Scientist: How does a nanobody grip a site where greasy side chains lie among acids, lysines, histidines and exposed backbone? The target is a bacterial cupin type-2 domain-containing protein.

Target sequence: MERSEKAPPYSTLNKIAGALDIEATSQLSGYDYEILGAGKPGKNMEPFIIHAPFEITKLYSHEGEEFMYILEGRLEFIYGEATYILEQGDNVYFDSCIPHSGKSLGDKQSRVLMVIYFYKRNRQ

Starting nanobody: QVQLVESGGGLVQAGDSLRLSCAASGRTDGIIAMGWFRQAPGKERERVASIMVIFDITDYADSVKGRFTISRDNAKRTLYLQMNTLKPEDTAVYYCAAQYSSGSVYWGQGTQVTVSS

Computed backbone of the complex, before any changes:
Amino acid sequence: MERSEKAPPYSTLNKIAGALDIEATSQLSGYDYEILGAGKPGKNMEPFIIHAPFEITKLYSHEGEEFMYILEGRLEFIYGEATYILEQGDNVYFDSCIPHSGKSLGDKQSRVLMVIYFYKRNRQ
Amino acid sequence: QVQLVESGGGLVQAGDSLRLSCAASGRTDGIIAMGWFRQAPGKERERVASIMVIFDITDYADSVKGRFTISRDNAKRTLYLQMNTLKPEDTAVYYCAAQYSSGSVYWGQGTQVTVSS
Repeated sequence: MERSEKAPPYSTLNKIAGALDIEATSQLSGYDYEILGAGKPGKNMEPFIIHAPFEITKLYSHEGEEFMYILEGRLEFIYGEATYILEQGDNVYFDSCIPHSGKSLGDKQSRVLMVIYFYKRNRQ
Repeated sequence: QVQLVESGGGLVQAGDSLRLSCAASGRTDGIIAMGWFRQAPGKERERVASIMVIFDITDYADSVKGRFTISRDNAKRTLYLQMNTLKPEDTAVYYCAAQYSSGSVYWGQGTQVTVSS
């Protein structure tokens, strides 16, 4: 029985995130963000690995929903008027239209699995 | 599909600064990341800097950290690369790239940057 206290290794999460597709690292990916499932055409969900910055410079909003799971470290998460401290193993699922941002706390960047679901896009 | 046109390349001396621009036109909806790559003669093309367009999270190759800055102006549909403290090793053709959520990657034609010692 797996315990939820520790995040699985990155390689394990990459395999899980790509279970329905061929795993590929995007040419545009790097350490601070990595695009997962890059080989799947027509993705409605955009999975990323993010190493969060240490400073919040602005808040973001967009249409859609987001899911975050803290793989390592600690994240200060701003959502609307609230602030949350997220620890390794914590997760949040939220509406992207509410202004939000996050930053790493402590000495190490927080490593975060992020999945962004975009609403169906208009073809206008 | 997006069309990408780079500009701002040229011949400069070591220690100089240069700013590259990449104008995007056509379909930009669905682009999730953009970046700059470079290819020196006899070498493989390498990623220099990239940006996740939703949150403006940037990533840099180790060789350019602290010297180069990627940014974008969404209103002008333009991606920038500010290159400071240029070295002869930065000499290359610089390419702009954009990746769609579909996985497709589109490239510009490139702009030459030459740094003399």

Colleague: It has to cover the nonpolar surface while finding partners for the polar groups it buries. Every structure here, and every gain, loss or tie, is a computational estimate rather than a measurement. Numbering runs sequentially along each chain, without an antibody scheme. Mutations are always in the binder, and the reference is the best design so far.

Scientist: Take Gly30→Glu with Met52→Glu. Gly30 in CDR1 grazes target Arg121, while Met52 in CDR2 rests on target Tyr33, Phe48 and Ile50. How would this design fare?

Colleague: Likely far worse than the reference, with no reliable pose. Burying a carboxylate against that hydrophobic patch is probably costly, though either mutation could contribute.

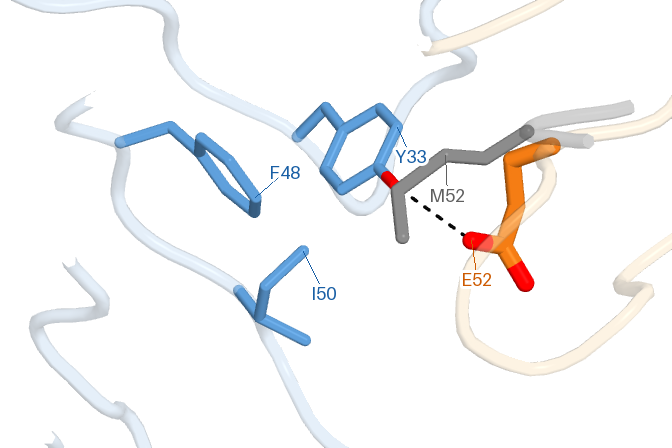
Met52→Glu near target Tyr33, Phe48 and Ile50, with the old side chain gray, the new one orange and target residues blue. The close-ups each come from a single predicted structure, whose polar contacts are dashed; the text counts only contacts that most of the models share.

Scientist: Asp29 in CDR1 has no lasting contact with the target. Suppose I claim Asp29→Ser binds better. Do you agree?

Colleague: Agreed, it is predicted to bind better, and it becomes the reference. The serine finds no steady partner either, so contacts don't explain the gain.

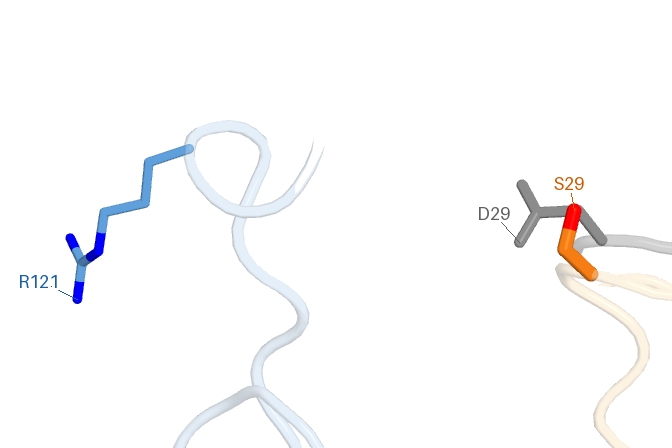
Asp29→Ser with target Arg121.

Scientist: Ser101 in CDR3 brushes target Lys40, Lys43 and Glu46. What do you predict for Ser101→Asn?

Colleague: Complex formation is predicted to be strongly disfavoured, and no dependable pose emerges. The serine's faint contacts offer no clear reason for so large a loss.

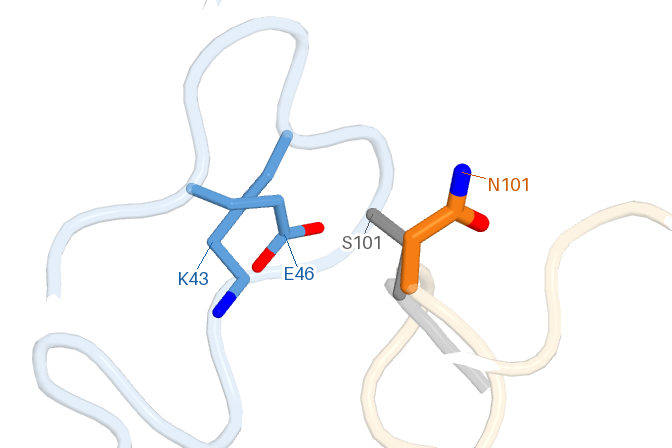
Ser101→Asn laid onto the reference pose, with target Lys43 and Glu46.

Scientist: Ile32 in CDR1 lies against target Ile35 and Glu46. What does Ile32→Val do alongside Met52→Glu, on the patch around target Phe48?

Colleague: The pair greatly weakens predicted binding, leaving the pose uncertain. Both designs carrying Glu52 lose their pose, which casts suspicion on that charge without isolating it.

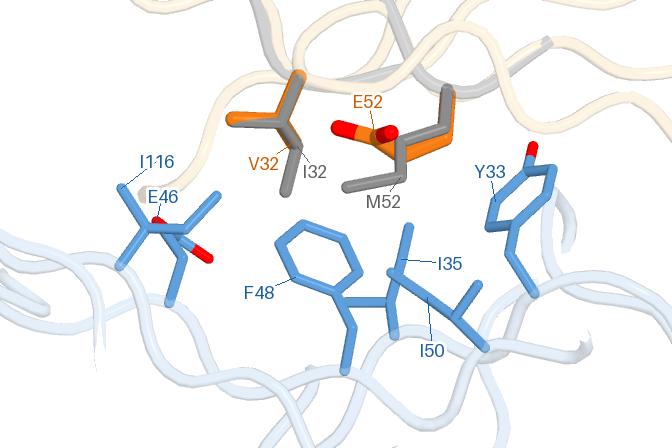
Met52→Glu and Ile32→Val laid onto the reference pose, with target Tyr33, Ile35, Glu46, Phe48, Ile50 and Ile116.

Scientist: How would you categorise Phe55→Tyr with Ser101→Arg? Phe55 in CDR2 sits among target Tyr60, His100, Met114 and Ile116, its backbone hydrogen-bonded to Tyr60. Ser101 skims target Lys40, Lys43 and Glu46.

Colleague: Affinity-enhancing in the prediction, so both carry forward. Tyr55 keeps the backbone bond and adds hydrogen bonds to target His62, Glu66 and His100, while Arg101 lies against target Glu46 and Phe118. Binder Asp56 gains a hydrogen bond to target Tyr60, though Met52 loses touch with target Ile50. A hydroxyl plausibly satisfies the polar end of this pocket, but the arginine may share the credit.

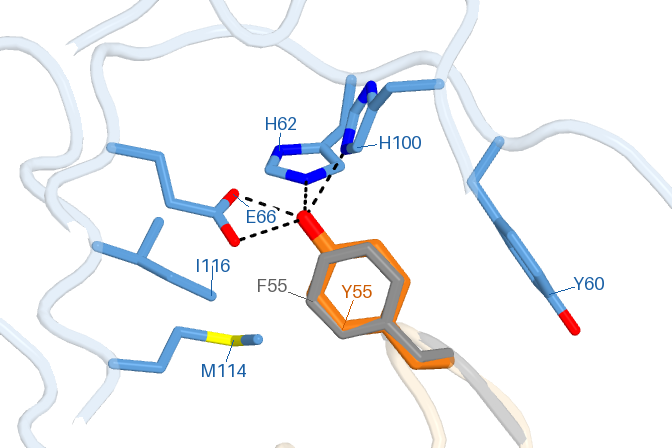
Phe55→Tyr among target Tyr60, His62, Glu66, His100, Met114 and Ile116.

Scientist: Thr58 in CDR2 only just reaches target Asp32. How would Thr58→Asn compare?

Colleague: Likely on par with the reference, which stays. Asparagine is just as peripheral, probably why the swap matters little. Nearby, binder Ile54 trades target His62 for Phe48.

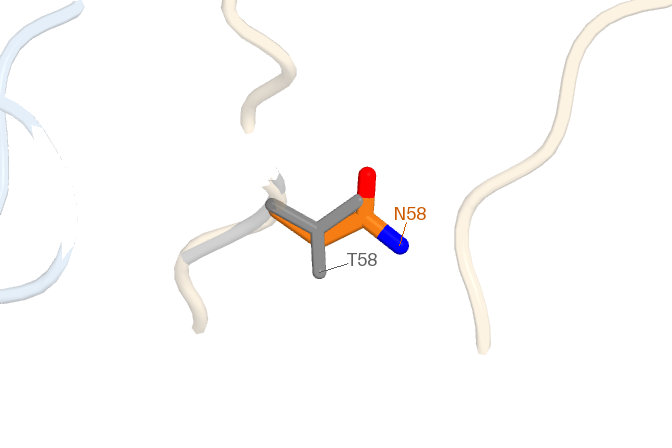
Thr58→Asn, with no target residue close enough to draw.

Scientist: Ile31 in CDR1 has no steady partner, and Ser102 in CDR3 grazes target Lys40, Pro41 and Gly42. Would you agree that Ile31→Pro with Ser102→Asp binds better?

Colleague: Yes, as a prediction, and both enter the reference. The contacts at these positions are unchanged. Proline might stiffen its loop, or aspartate might suit the nearby lysine, but both ideas are conjecture.

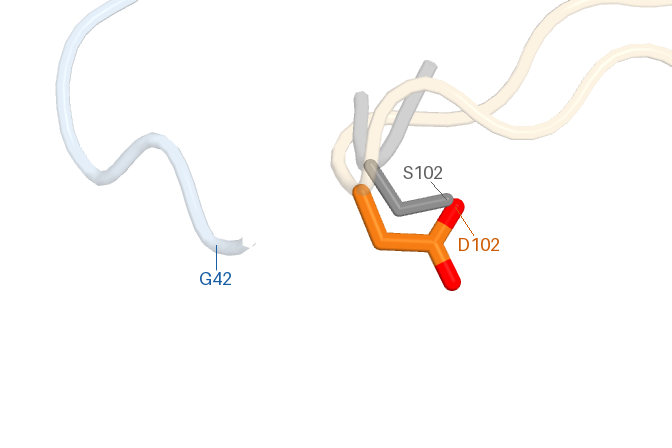
Ser102→Asp beside target Gly42.

Scientist: Predict the outcome of Ile32→Val with Asp102→Ser. Ile32 touches target Ile35 and Glu46, and Asp102 skims the target's Lys40 loop.

Colleague: Complex formation is predicted to be essentially unaffected, so neither is kept. Val32 holds on to target Glu46 and exchanges Ile35 for Phe48, while Ser102 stays marginal. A smaller branched hydrophobe seems adequate, which further implicates Glu52 in the earlier pairing.

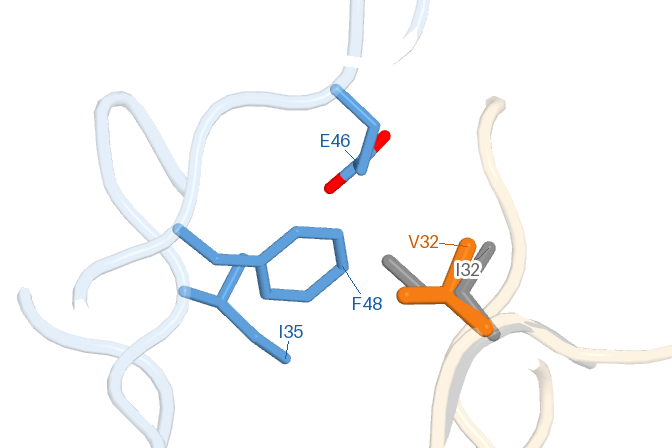
Ile32→Val with target Ile35, Glu46 and Phe48.

Scientist: What about Ile32→Ser with Asp59→Glu? Ile32 covers target Ile35 and Glu46. Asp59 in CDR2 lies along target Gly30, Asp32 and Tyr33, hydrogen-bonding to the backbone of Tyr31 and Asp32 despite the latter's like charge.

Colleague: They weaken predicted binding. Ser32 hydrogen-bonds to target Glu46 but gives up the packing. Glu59 adds a bond to the backbone of target Tyr33, yet remains near the same acid. Binder Arg47 and Ser50 also stop packing against target Leu28 and Tyr33, respectively. The new hydrogen bonds apparently don't repay the lost nonpolar contact, though I can't divide the blame.

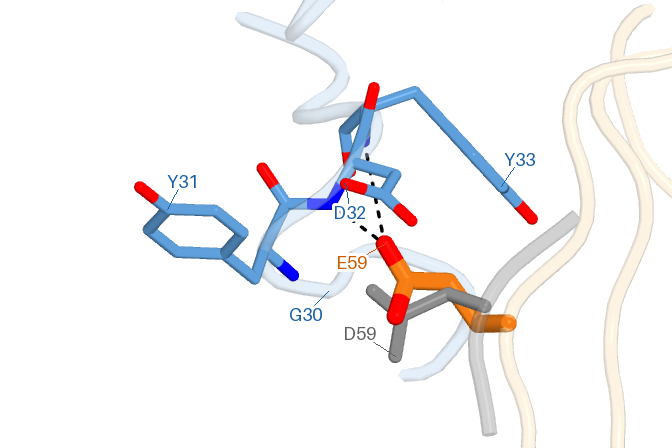
Asp59→Glu along target Gly30, Tyr31, Asp32 and Tyr33.

Scientist: Ser50 in CDR2 nestles against target Leu28 and Tyr33, hydrogen-bonding to the former's backbone and to the latter. Categorise Ser50→Leu, together with Asp102→Ser at the fringe.

Colleague: Predicted affinity-neutral, and not adopted. Leu50 presses on target Leu28, Ser29 and Tyr33 without those hydrogen bonds, and Ser102 remains peripheral. Binder Arg47 loses its hold on target Leu28 and Ser29, and Asp59 its packing on target Tyr33. Added hydrophobic contact may roughly offset these losses.

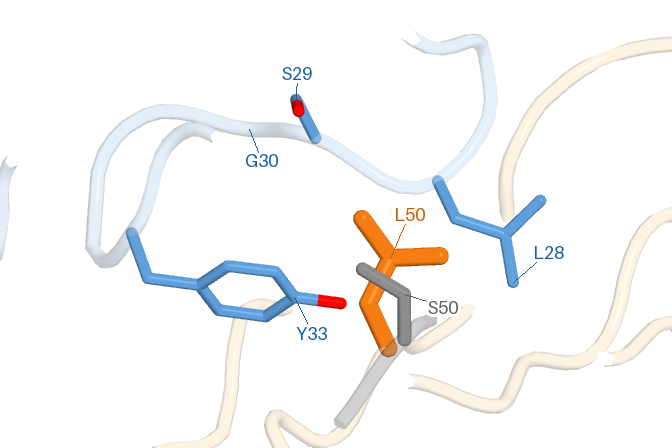
Ser50→Leu with target Leu28, Ser29, Gly30 and Tyr33.

Scientist: Were the binder to carry only Asp102→Ser, at that glancing contact with target Lys40, Pro41 and Gly42, how would it fare?

Colleague: Likely level with the reference, which stays. Serine grazes the same residues, while binder Arg101 picks up target Glu46 and Asp59 slips off target Tyr33. The charge at 102 looks dispensable, suggesting that Pro31 matters more in their joint gain.

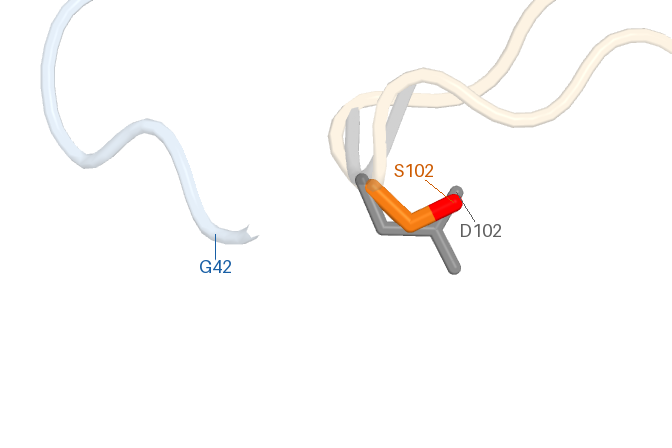
Asp102→Ser beside target Gly42.

Scientist: Tyr55 hydrogen-bonds to target His62, Glu66 and His100, and Thr58 brushes target Asp32. I claim Tyr55→Phe with Thr58→Arg binds better. Agree?

Colleague: Disagree; it is predicted to bind far worse, with no trustworthy pose. Removing the hydroxyl forfeits its bonds, but the starting design docks with Phe55, so Arg58 or the combination may be responsible.

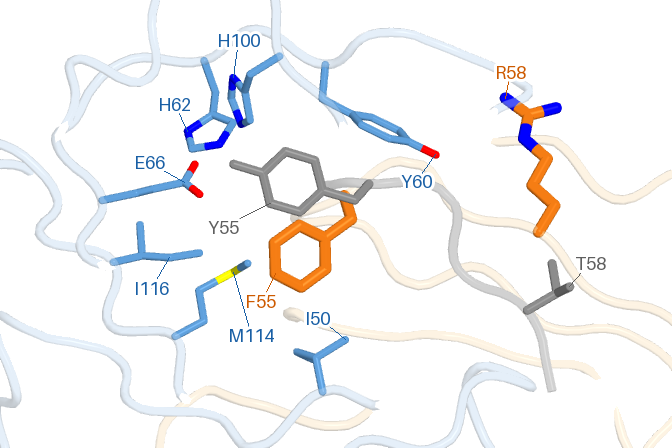
Tyr55→Phe and Thr58→Arg with target Ile50, Tyr60, His62, Glu66, His100, Met114 and Ile116.

Scientist: Predict Tyr55→Met alone, replacing the ring that lies against target Tyr60, His62, Glu66, His100 and Met114.

Colleague: The complex is predicted to be strongly disfavoured. Met55 reaches only target Met114 and Ile116, and the tyrosine's hydrogen bonds vanish, including the backbone one. Binder Asp56 loses its bond to target Tyr60, and Ala33 and Ser50 come off target Tyr33. Hydrophobicity alone seems insufficient; a rigid ring probably positions the whole loop.

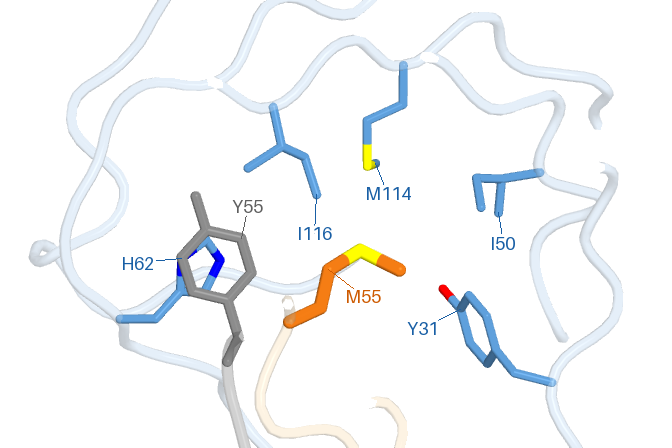
Tyr55→Met, with the old binder laid onto the new pose, near target Tyr31, Ile50, His62, Met114 and Ile116.

Scientist: Thr28 in CDR1 makes no regular contact, while Ser50 bonds to target Leu28 and Tyr33. What does Thr28→Asp with Ser50→Leu do to binding?

Colleague: Nothing notable; predicted binding holds steady and the reference stands. Asp28 finds no partner, and Leu50 again swaps hydrogen bonds for packing. Target Leu28 gains contact with binder Ala97 but loses Arg47, and binder Asp59 leaves target Tyr33. It looks like another even trade.

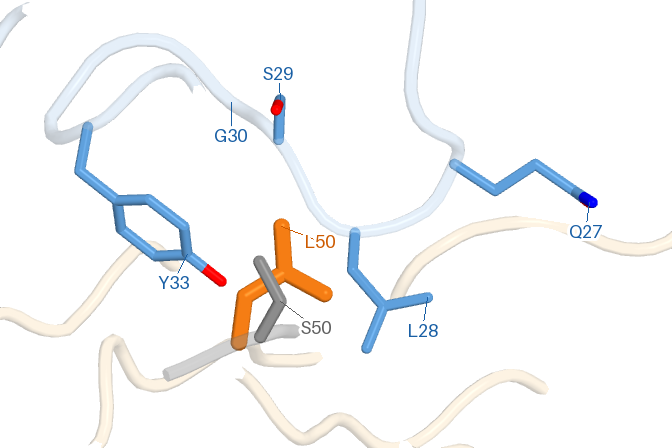
Ser50→Leu with target Gln27, Leu28, Ser29, Gly30 and Tyr33.

Scientist: In CDR3, Gln99 hydrogen-bonds to target Ser26 and Arg101 leans on target Phe118. Which category fits Gln99→Met with Arg101→Val?

Colleague: Strongly affinity-reducing by prediction, with no convincing pose. Methionine can't replace the amide's hydrogen bonding, and valine lacks arginine's reach. Either could matter, although earlier designs dock with a short serine at 101.

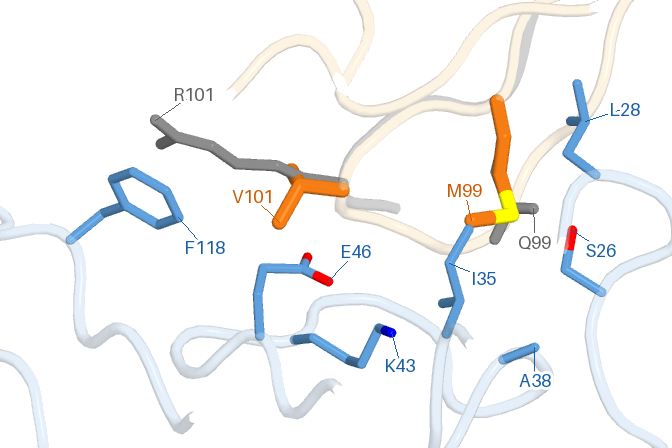
Gln99→Met and Arg101→Val laid onto the reference pose, with target Ser26, Leu28, Ile35, Ala38, Lys43, Glu46 and Phe118.

Scientist: How would Tyr55→Asn with Asp59→Gly fare? Tyr55 fills the pocket by target His62 and His100, and Asp59 grips the backbone of target Tyr31 and Asp32.

Colleague: Likely far worse than the reference. Asn55 retains only target Tyr60, and Gly59 scarcely reaches target Asp32, though binder Arg101 gains target Glu46. Relieving the repulsion between aspartates apparently can't make up for an emptier pocket and lost backbone bonds. The two mutations' effects can't be separated.

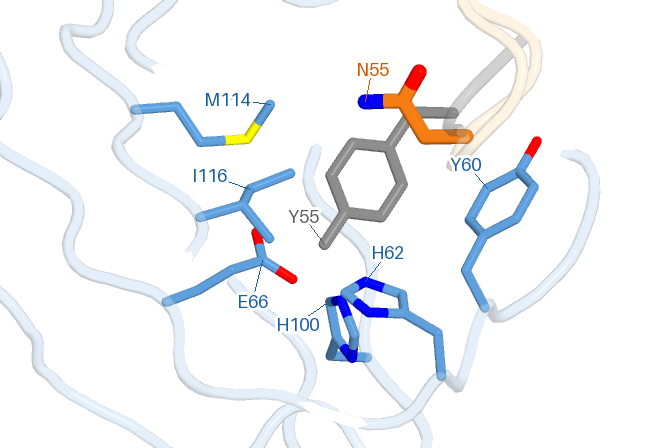
Tyr55→Asn with target Tyr60, His62, Glu66, His100, Met114 and Ile116.

Scientist: Ser50 is tucked against target Leu28 and Tyr33. My claim is that Ser50→Trp binds better. Agree or disagree?

Colleague: Disagree; predicted binding is far worse, and the pose is unreliable. Leucine is tolerated without the serine's hydrogen bonds, so the indole's bulk is the likelier problem.

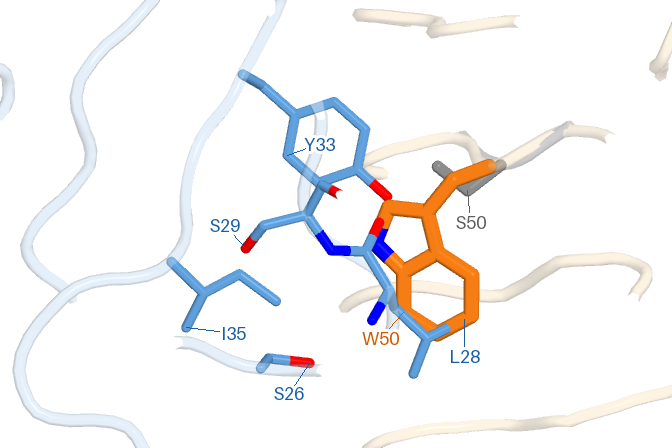
Ser50→Trp laid onto the reference pose, with target Ser26, Leu28, Ser29, Tyr33 and Ile35.

Scientist: Asp56 in CDR2 forms a salt bridge with target Lys58 and a hydrogen bond with target Tyr60. What do you predict for Asp56→Lys?

Colleague: Complex formation is predicted to be heavily disfavoured, with no credible pose. Reversing the charge presumably turns attraction to that lysine into repulsion and costs the hydrogen bond too.

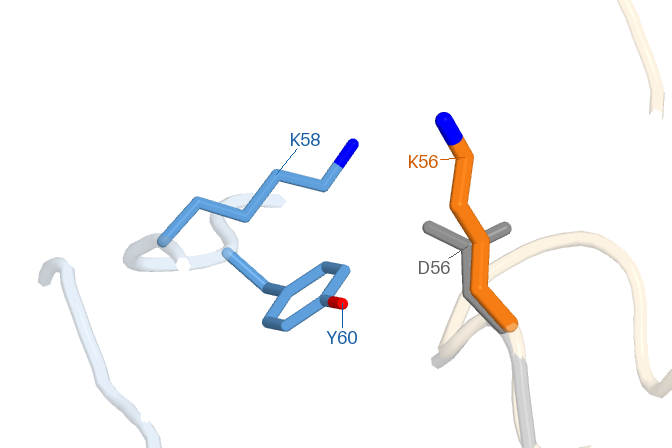
Asp56→Lys laid onto the reference pose, with target Lys58 and Tyr60.

Scientist: Which design comes out best overall?

Colleague: The one carrying Asp29→Ser, Ile31→Pro, Phe55→Tyr, Ser101→Arg and Ser102→Asp. It is predicted to bind far better than the start, with a confidently modelled interface.

Final sequence: QVQLVESGGGLVQAGDSLRLSCAASGRTSGPIAMGWFRQAPGKERERVASIMVIYDITDYADSVKGRFTISRDNAKRTLYLQMNTLKPEDTAVYYCAAQYRDGSVYWGQGTQVTVSS

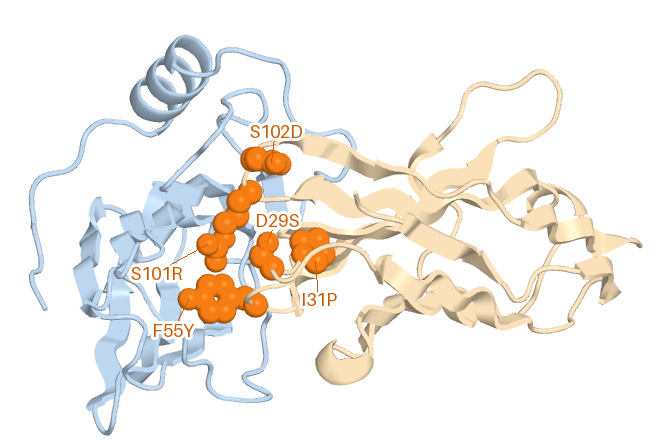
The final complex, with the target pale blue, the binder pale orange and side chains that differ from the start as orange spheres.

Scientist: So what does this target want from a binder?

Colleague: The predictions favor an interface built around CDR2. Position 55 wants an aromatic ring, preferably tyrosine, whose hydroxyl can meet target His62, Glu66 and His100. Position 56 wants an acid facing target Lys58. Hydrophobic Met52, Ile54 and Ile57 cover the surface spanning target Tyr33, Phe48, Ile50 and Ile116, while Asp59 engages the target backbone. Position 50 accepts serine or leucine, and 32 isoleucine or valine.

Around that core, framework Phe37 and Arg47 hold target Leu28, Gln99 bonds to target Ser26, and Arg101 rests on target Phe118. Ser29 and Pro31 accompany gains that contacts don't explain, and 102 takes serine or aspartate equally well.

The predictions argue against methionine at 55, lysine at 56, tryptophan at 50 and asparagine at 101. From paired mutations, they also caution against an acid at 52, arginine at 58, and giving up nonpolar packing for extra hydrogen bonds at 32 and 59.